# A nanobody and a response regulatory domain

The target is a response regulatory domain-containing protein from an Omnitrophica bacterium.

Target sequence: MAIQYPKKILIVDDEEDVLIPLGNILRRANYIVSTTTSGEEAIKLAKANHPDLVILDIVLPGLDGGSVADMLSNDPATAHTPILFLTGILSKEEELQSKKEGGKKSGKHFMMAKPVSAEDLQEMLRKIIP

Starting nanobody, numbered sequentially along the chain: QVQLVESGGGLVQPGGSLRLSCVASGFISGVLLENWFRQAPGKEREFVAGVKVIRNTTYYADSVKGRFTVSRDDAKNTVYLQMNSLKPEDTGVYYCKRLLLEGVRQLWGQGTQVTVSS

Structure prediction before any mutation:
């Protein structure tokens, strides 16, 4: 048996009423959680804290989630950090299709629709960072 | 391949106005964001203004708030940037960008030069 240290999650969303509930869900599940509302700050935090996962809103004002993901992927310090996108525009049918496609390969482009249930979030995280 | 093409740049005096256009060469579905960026000589590319497409929510860098306005004409597949009260600090190459849901893909234009000088 190996002692496993808690996984570190960075959550990036411009809405505090998204960050607070998600952070609470993950802290209760024994993750170490950092949050920010800024894409620029997210890049700094990812480099400084080396999270095991970045949960990333696609439609961030300013430096958007696509730009953040691209910059993290192009920097060797963060290129291997998996990314879970959150979006308010996926239907449940589109979310189910995304899970089926991503679950087979564990790619860096996992997606979930907001709002996110605690159970669905934790299940997805076990797939990305077992 | 769909391409984004900016136009409307040019030379203008301080205090002047310009209107930039960003036209897509074909239909694009699933656009999440329509953003403008700029790059001054010797500096990093920086965000200027944008719109969250679903709710048509606009947002701006602090340096341009109150002076710039972003708008959309979906029938013409065009995004505009109205720039008023221009300053020399606004000089640079202006790029439009669209963020697509499919694959979280980014489309960039080639850029248009804006020069604010007396």
């Amino acid at each position: 048996m190996a002692i496993q240290y808690p996984k570190k999650i960075l959550i990036v969303d411009d809405e505090e009423d998204v960050l607070i509930p998600l952070g609470n869900i993950l802290r209760r599940a024994n993750y170490i959680v950092s949050t920010t509302t800024s894409g620029e700050e997210a890049i700094k935090l990812a480099k400084a804290n080396h999270p095991d996962l970045v949960i990333l809103d696609i439609v961030l004002p300013g430096l958007d989630g696509g730009s953040v993901a691209d910059m993290l992927s192009n920097d060797p310090a963060t290129a291997h950090t998996p990314i879970l996108f959150l979006t308010g525009i996926l239907s449940k049918e589109e979310e189910l299709q995304s899970k089926k496609e991503g679950g087979k390969k564990s790619g860096k482009h996992f997606m979930m629709a907001k709002p996110v249930s605690a159970e669905d979030l934790q299940e997805m995280l076990r797939k990305i960072i077992p | 391949q769909v391409q984004l093409v900016e136009s409307g740049g040019g030379l203008v005096q301080p205090g002047g106005s310009l209107r930039l256009s960003c036209v897509a060469s074909g239909f694009i579905s699933g656009v999440l964001l329509e953003n403008w960026f700029r790059q001054a000589p010797g500096k990093e590319r920086e965000f200027v203004a944008g719109v969250k497409v679903i709710r048509n929510t606009t947002y701006y860098a602090d340096s341009v708030k109150g002076r710039f306005t972003v708008s959309r004409d979906d029938a013409k597949n065009t995004v505009y940037l109205q720039m008023n009260s221009l300053k020399p600090e606004d000089t640079g190459v202006y790029y439009c960008k669209r963020l697509l849901l499919e694959g979280v893909r980014q489309l960039w234009g080639q850029g248009t030069q804006v020069t604010v000088s007396s």

All structures and binding outcomes here come from computation, not measurement.

## The binder's CDR loops

The starting design is the first baseline, and it has no reliable pose from which to read contacts. What does I54W/Y59G/L101S do to CDR2 and CDR3?

Result: Predicted binding is weaker. The pose remains uncertain, so contacts offer no explanation.

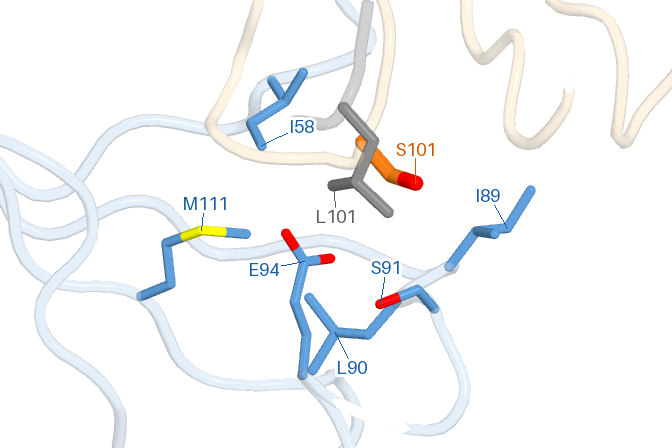
L101S near the target's Ile89, Leu90, Glu94 and Met111, with the old side chain gray, the new one orange and target residues blue. Throughout, dashed lines are the polar contacts of just the one model drawn; the text follows the consensus of the predictions, so the two can differ.

Does L32V/Y59W/L99M, one hydrophobic replacement in each CDR, change anything?

Result: The mutant is predicted to be neutral. It also lacks a dependable pose, and the baseline stays.

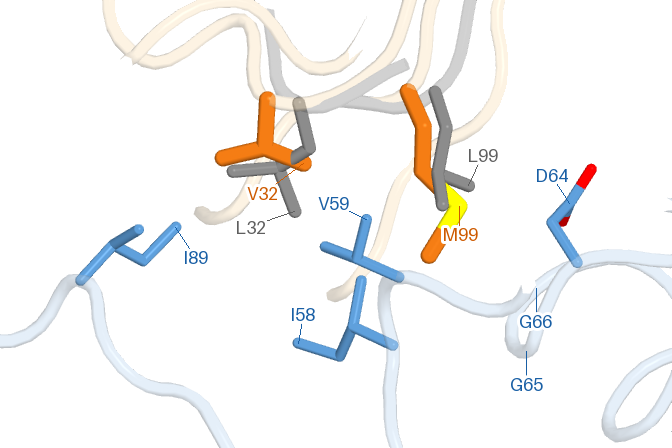
L99M and L32V with the target's Ile58, Val59, Gly66 and Ile89.

What about polar replacements in CDR2 and CDR3, K52R/Y59H/V104N?

Result: These edits are predicted to be deleterious, with no settled pose to show why.

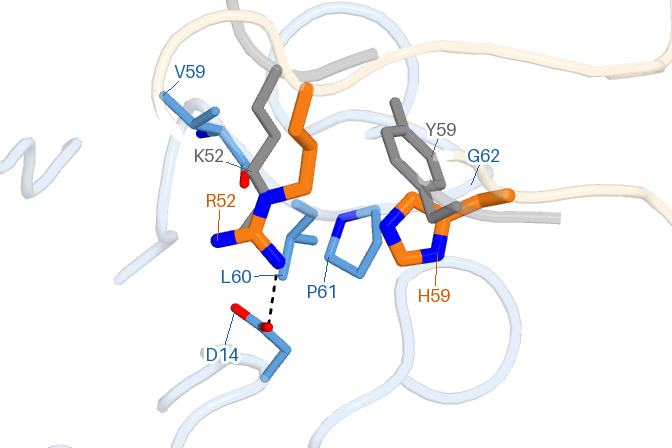
K52R and Y59H with the target's Asp14, Val59, Pro61 and Gly62.

How does K97R/G103D fare, with both edits in CDR3?

Result: Predicted binding is stronger, and this mutant becomes the baseline. A pose emerges in which the binder's Arg97 forms a salt bridge with the target's Asp64 and a hydrogen bond to its Ser67. The binder's Asp103 hydrogen-bonds through its backbone to the target's Ser106, and also bonds to the backbone of the target's Lys108. Such directional contacts plausibly anchor CDR3, though neither edit is tested alone.

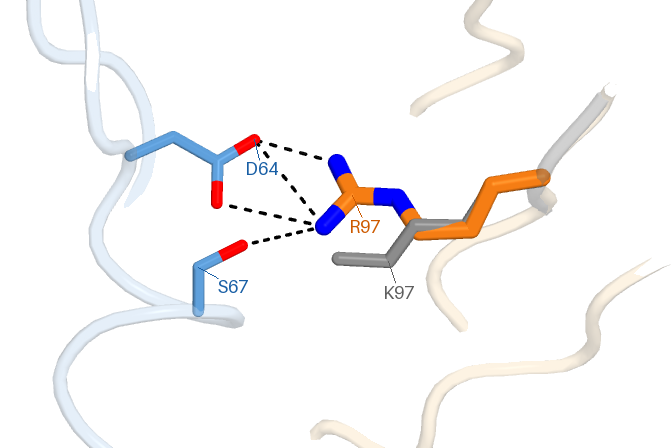
K97R with the target's Asp64 and Ser67, the old binder laid onto the new pose.

## Around the target's Ile89 and Glu94

The binder's Ser29, in CDR1, has no lasting target contact, while its Ile54 lies against the target's Leu90 and Ser91. What follows from S29P/I54L?

Result: The pair is predicted to be beneficial and is carried forward. Leu54 meets the target's Ile89 and Ser91, and the binder's Lys52 also reaches Ile89. Pro29 makes no steady contact. Either the rearranged packing or a stiffer CDR1 could account for the gain.

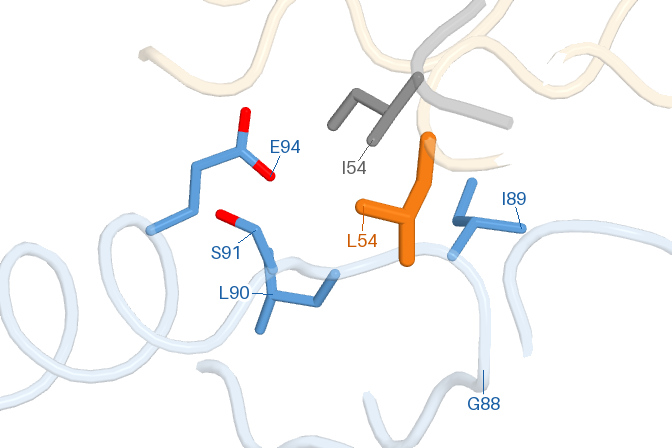
I54L with the target's Ile89, Leu90 and Ser91.

The binder's Lys52 rests on the target's Val59 and Ile89, and its Leu101 on the target's Glu94 and Met111. What happens with K52W/L101K?

Result: Predicted binding is much weaker. Lys101 gains a salt bridge to Glu94 but leaves Met111. Trp52 adds the target's Gly88 to its contacts, while the binder's Leu33 and Leu54 both lose Ile89. The lost hydrophobic packing probably outweighs the new contacts.

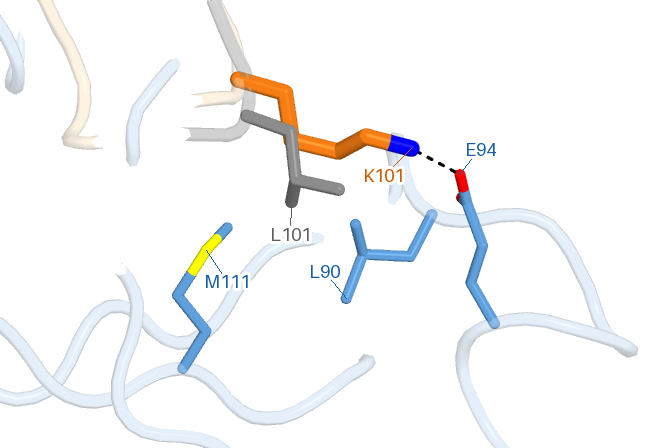
L101K with the target's Leu90, Glu94 and Met111.

The binder's Leu33 covers the target's Ile58, Val59 and Ile89, sharing the last two with Lys52. How does L33I/K52Q compare?

Result: It is predicted to be strongly deleterious. Each new residue keeps only Ile89, and the binder's Leu54 moves from Ile89 to the target's Leu90. Isoleucine branches closer to the backbone than leucine and may cover this patch less well, but Gln52 could share the blame.

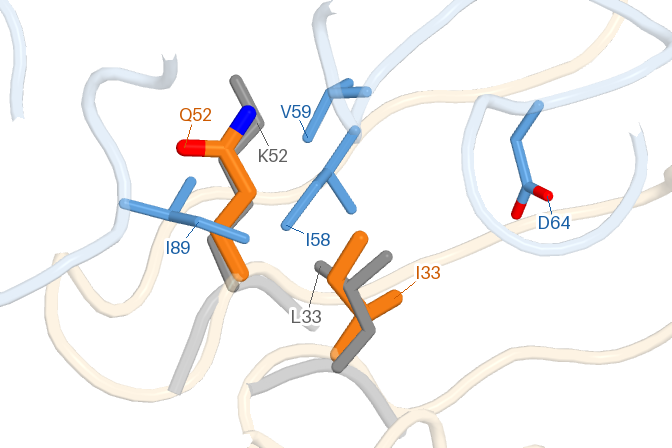
L33I and K52Q with the target's Ile58, Val59 and Ile89.

In CDR2, Lys52 contacts the target's Val59 and Ile89, Leu54 its Ile89 and Ser91, and Tyr59 its Val59. What does K52I/L54A/Y59E bring?

Result: Predicted binding is stronger, making this the new baseline. Ile52 sits on Ile89, Ala54 fits against the target's Leu90 and Ser91, and Glu59 only grazes Val59. Hydrogen bonds form from the binder's Arg55 to the target's Gly88 backbone, from Arg97 to the target's Ser67, and from the Leu101 backbone to the target's Ser106. Although Leu33 lets go of Val59, a more compact CDR2 may seat the whole binder better.

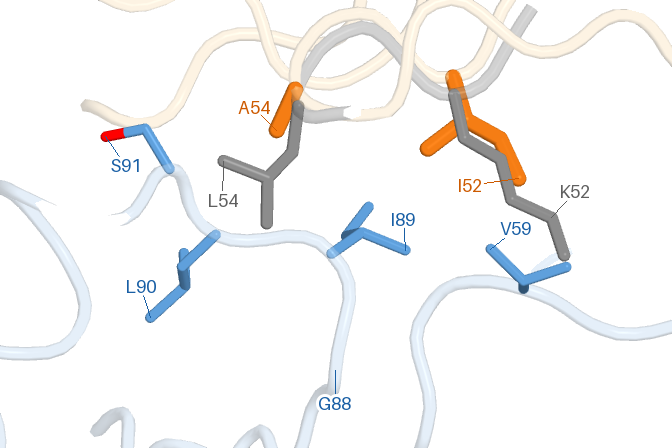
L54A and K52I with the target's Val59, Ile89, Leu90 and Ser91.

The binder's Leu32 brushes the target's Ile58, Ile89, Leu90 and Glu94. Its Leu101 contacts the target's Glu94 and Met111, besides bonding to Ser106. What is the effect of L32D/L101G?

Result: Predicted binding is far weaker, and the pose becomes unreliable. Aspartate would put a charge beside a largely nonpolar patch, while glycine removes the side chain that met Met111. Either could be costly.

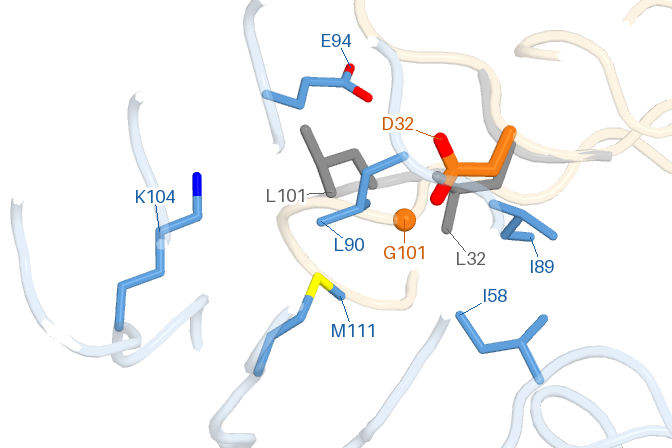
L101G and L32D with the target's Ile58, Leu90, Glu94 and Met111, the mutant laid onto the earlier pose.

Leu32 touches that patch only lightly, and the binder's Ala54 lies against the target's Leu90 and Ser91. What if both grow, in L32F/A54L?

Result: The mutant is predicted to be highly deleterious. Phe32 presses on the target's Ile58, Ile89, Leu90 and Met111, but Leu54 makes only glancing contacts. The binder's Leu33 loses Ile89, and its Leu101 loses Met111 and the Ser106 bond. Leucine served at position 54 in an earlier baseline, so the ring may be what displaces these neighbors.

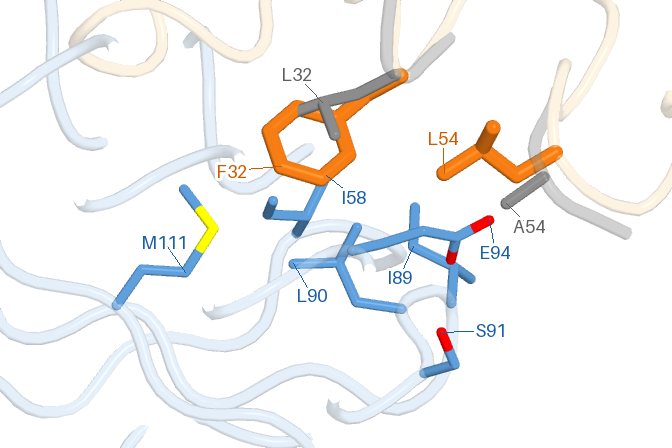
L32F and A54L with the target's Ile58, Ile89, Leu90 and Met111.

## The target's Gly66 helix and the patch beside it

The binder's Glu34, in CDR1, has no steady target contact, and its Gln106, in CDR3, skims the target's Gly66, Ser67 and Asp70. How does E34A/Q106L perform?

Result: Predicted binding is weaker. Leu106 settles on Gly66 and Asp70, but the binder's Leu101 loses its bond to the target's Ser106, and Asp103 loses the target's Gly107 and Lys108. CDR3 seems to trade polar anchoring for packing, though Ala34 may also contribute.

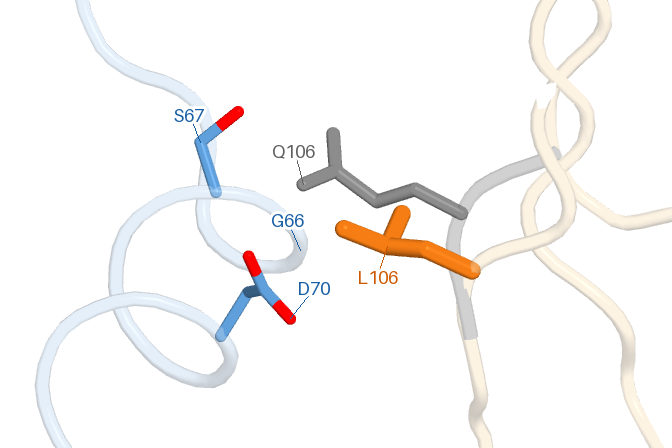
Q106L with the target's Gly66, Ser67 and Asp70.

The binder's Gly30 just reaches the target's Glu94, Ile52 rests on the target's Ile89, and Gln106 skims the helix. What comes of G30N/I52W/Q106L?

Result: Together they are predicted to be strongly deleterious. Asn30 has no stable contact, Leu106 again meets the helix, and Trp52 lies on the target's Ile58, Val59 and Asp64 instead of Ile89. The binder's Leu33 loses Ile89, Ala54 loses the target's Ser91, and Leu101 loses its hydrogen bond, suggesting that the large ring disturbs the fit.

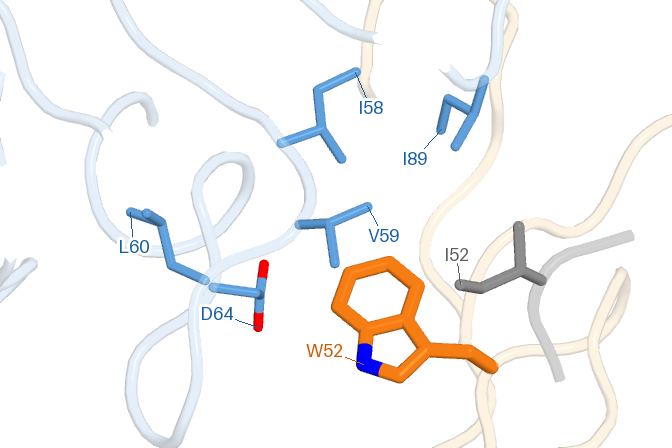
I52W with the target's Ile58, Val59, Asp64 and Ile89.

The binder's Leu32 and Gln106 both make marginal contacts, near the target's Ile89 and Gly66 respectively. What does L32F/Q106L do?

Result: Predicted binding is much weaker. No trustworthy pose remains, so contacts cannot explain the loss.

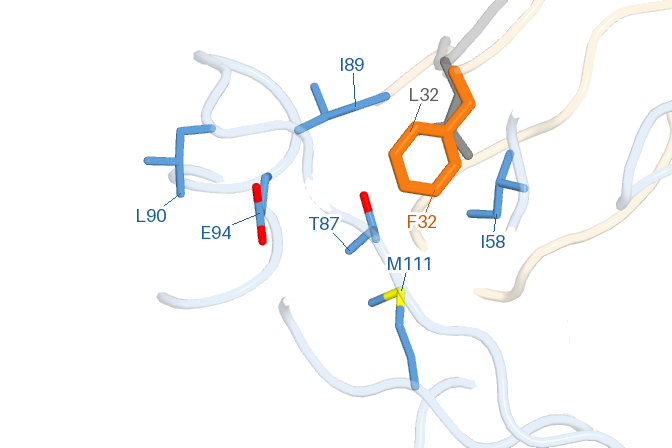
L32F with the target's Ile58, Ile89, Leu90 and Met111.

With Ile52 on the target's Ile89 and Gln106 at the helix, how does I52W/Q106L behave when Gly30 is left alone?

Result: It is predicted to be severely deleterious, so Asn30 is not needed for a large loss. Leu106 contacts the helix as before. Trp52 spans the target's Ile58, Val59, Asp64 and Ile89, but Leu33 and Ala54 again lose Ile89 and Ser91. Since the Leu106 mutant with Ala34 suffers less, tryptophan is a likely contributor.

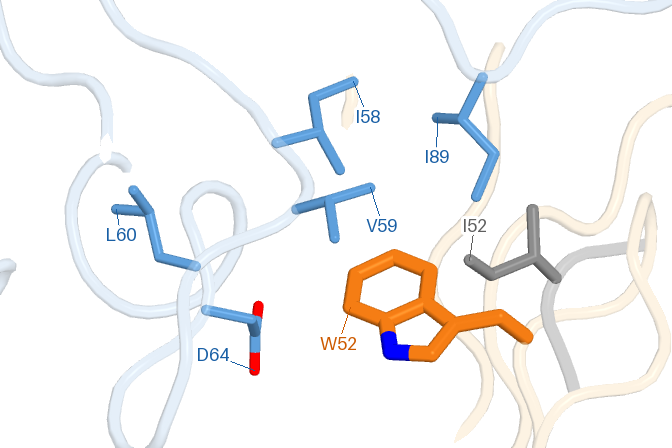
I52W with the target's Ile58, Val59, Asp64 and Ile89.

The binder's Ile52, Ala54 and Leu101 cover the target's Ile89, Leu90, Ser91, Glu94 and Met111 between them. Where does I52W/A54L/L101K lead?

Result: Predicted binding is far weaker, and the pose shifts. Trp52 moves to the target's Ile58, Val59 and Asp64, and Leu54 has no steady partner. Lys101 pairs with Glu94 but abandons Met111. The binder's Leu33 loses Ile89, and both Arg55 and Asp103 lose a hydrogen bond. The salt bridge apparently cannot offset this disruption.

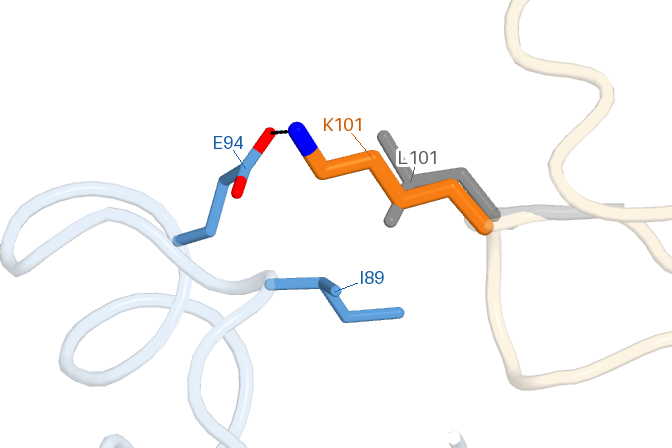
L101K with the target's Ile89 and Glu94, the old binder laid onto the new pose.

The binder's Leu32 brushes the target's Ile89, and Ile52 rests on it. What happens when both become aromatic, in L32F/I52W?

Result: The pair is predicted to be highly deleterious. Phe32 contacts the target's Ile58 and Leu90, and Trp52 its Ile58, Val59 and Asp64. Neither holds Ile89, which Leu33 also leaves, while Ala54 loses the target's Ser91 and Leu101 its hydrogen bond. Crowding is again a plausible cause.

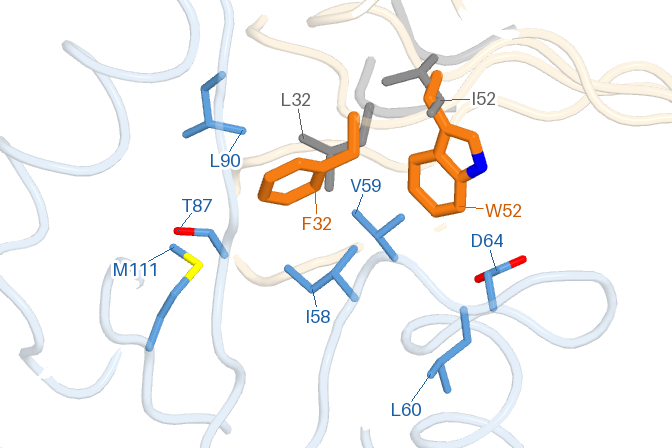
L32F and I52W with the target's Ile58, Val59, Asp64 and Leu90.

## The whole interface

The best design carries S29P/K52I/I54A/Y59E/K97R/G103D. Its predicted binding is much stronger than the start's, and its modelled interface is moderately confident.

Final sequence: QVQLVESGGGLVQPGGSLRLSCVASGFIPGVLLENWFRQAPGKEREFVAGVIVARNTTEYADSVKGRFTVSRDDAKNTVYLQMNSLKPEDTGVYYCRRLLLEDVRQLWGQGTQVTVSS

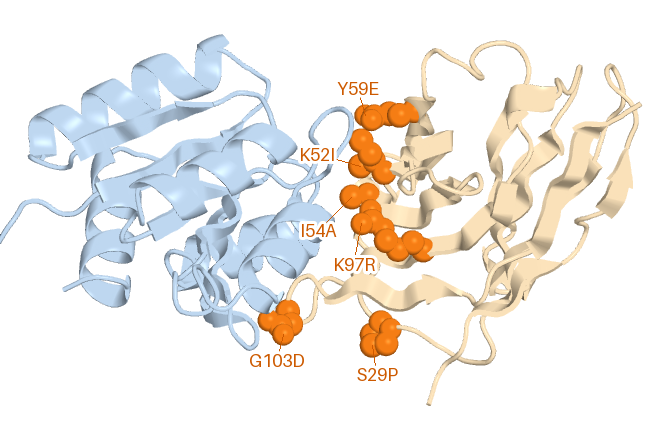
The final complex, with the target pale blue, the binder pale orange and side chains that differ from the start as orange spheres.

Because edits always come in groups, the lessons for single positions are inferences. The predictions favor aliphatic side chains at the binder's positions 33 and 52, leucine and isoleucine, against the target's Ile89. Beside them, a small Ala54 suits the target's Leu90 and Ser91, and Arg55 bonds to the target's Gly88 backbone.

In CDR3, they favor Arg97 facing the target's Asp64 and Ser67, and Asp103 along the target's Ser106 to Lys108. The binder's Leu99, Leu101 and Val104 supply nonpolar contact with the target's Gly66, Met111 and Phe85 respectively.

They disfavor mutants carrying tryptophan at binder position 52, phenylalanine or aspartate at 32, leucine at 106, or lysine, glycine or serine at 101. Above all, they favor keeping the packing around the target's Ile89 and the CDR3 hydrogen bonds over gaining contacts through bulk.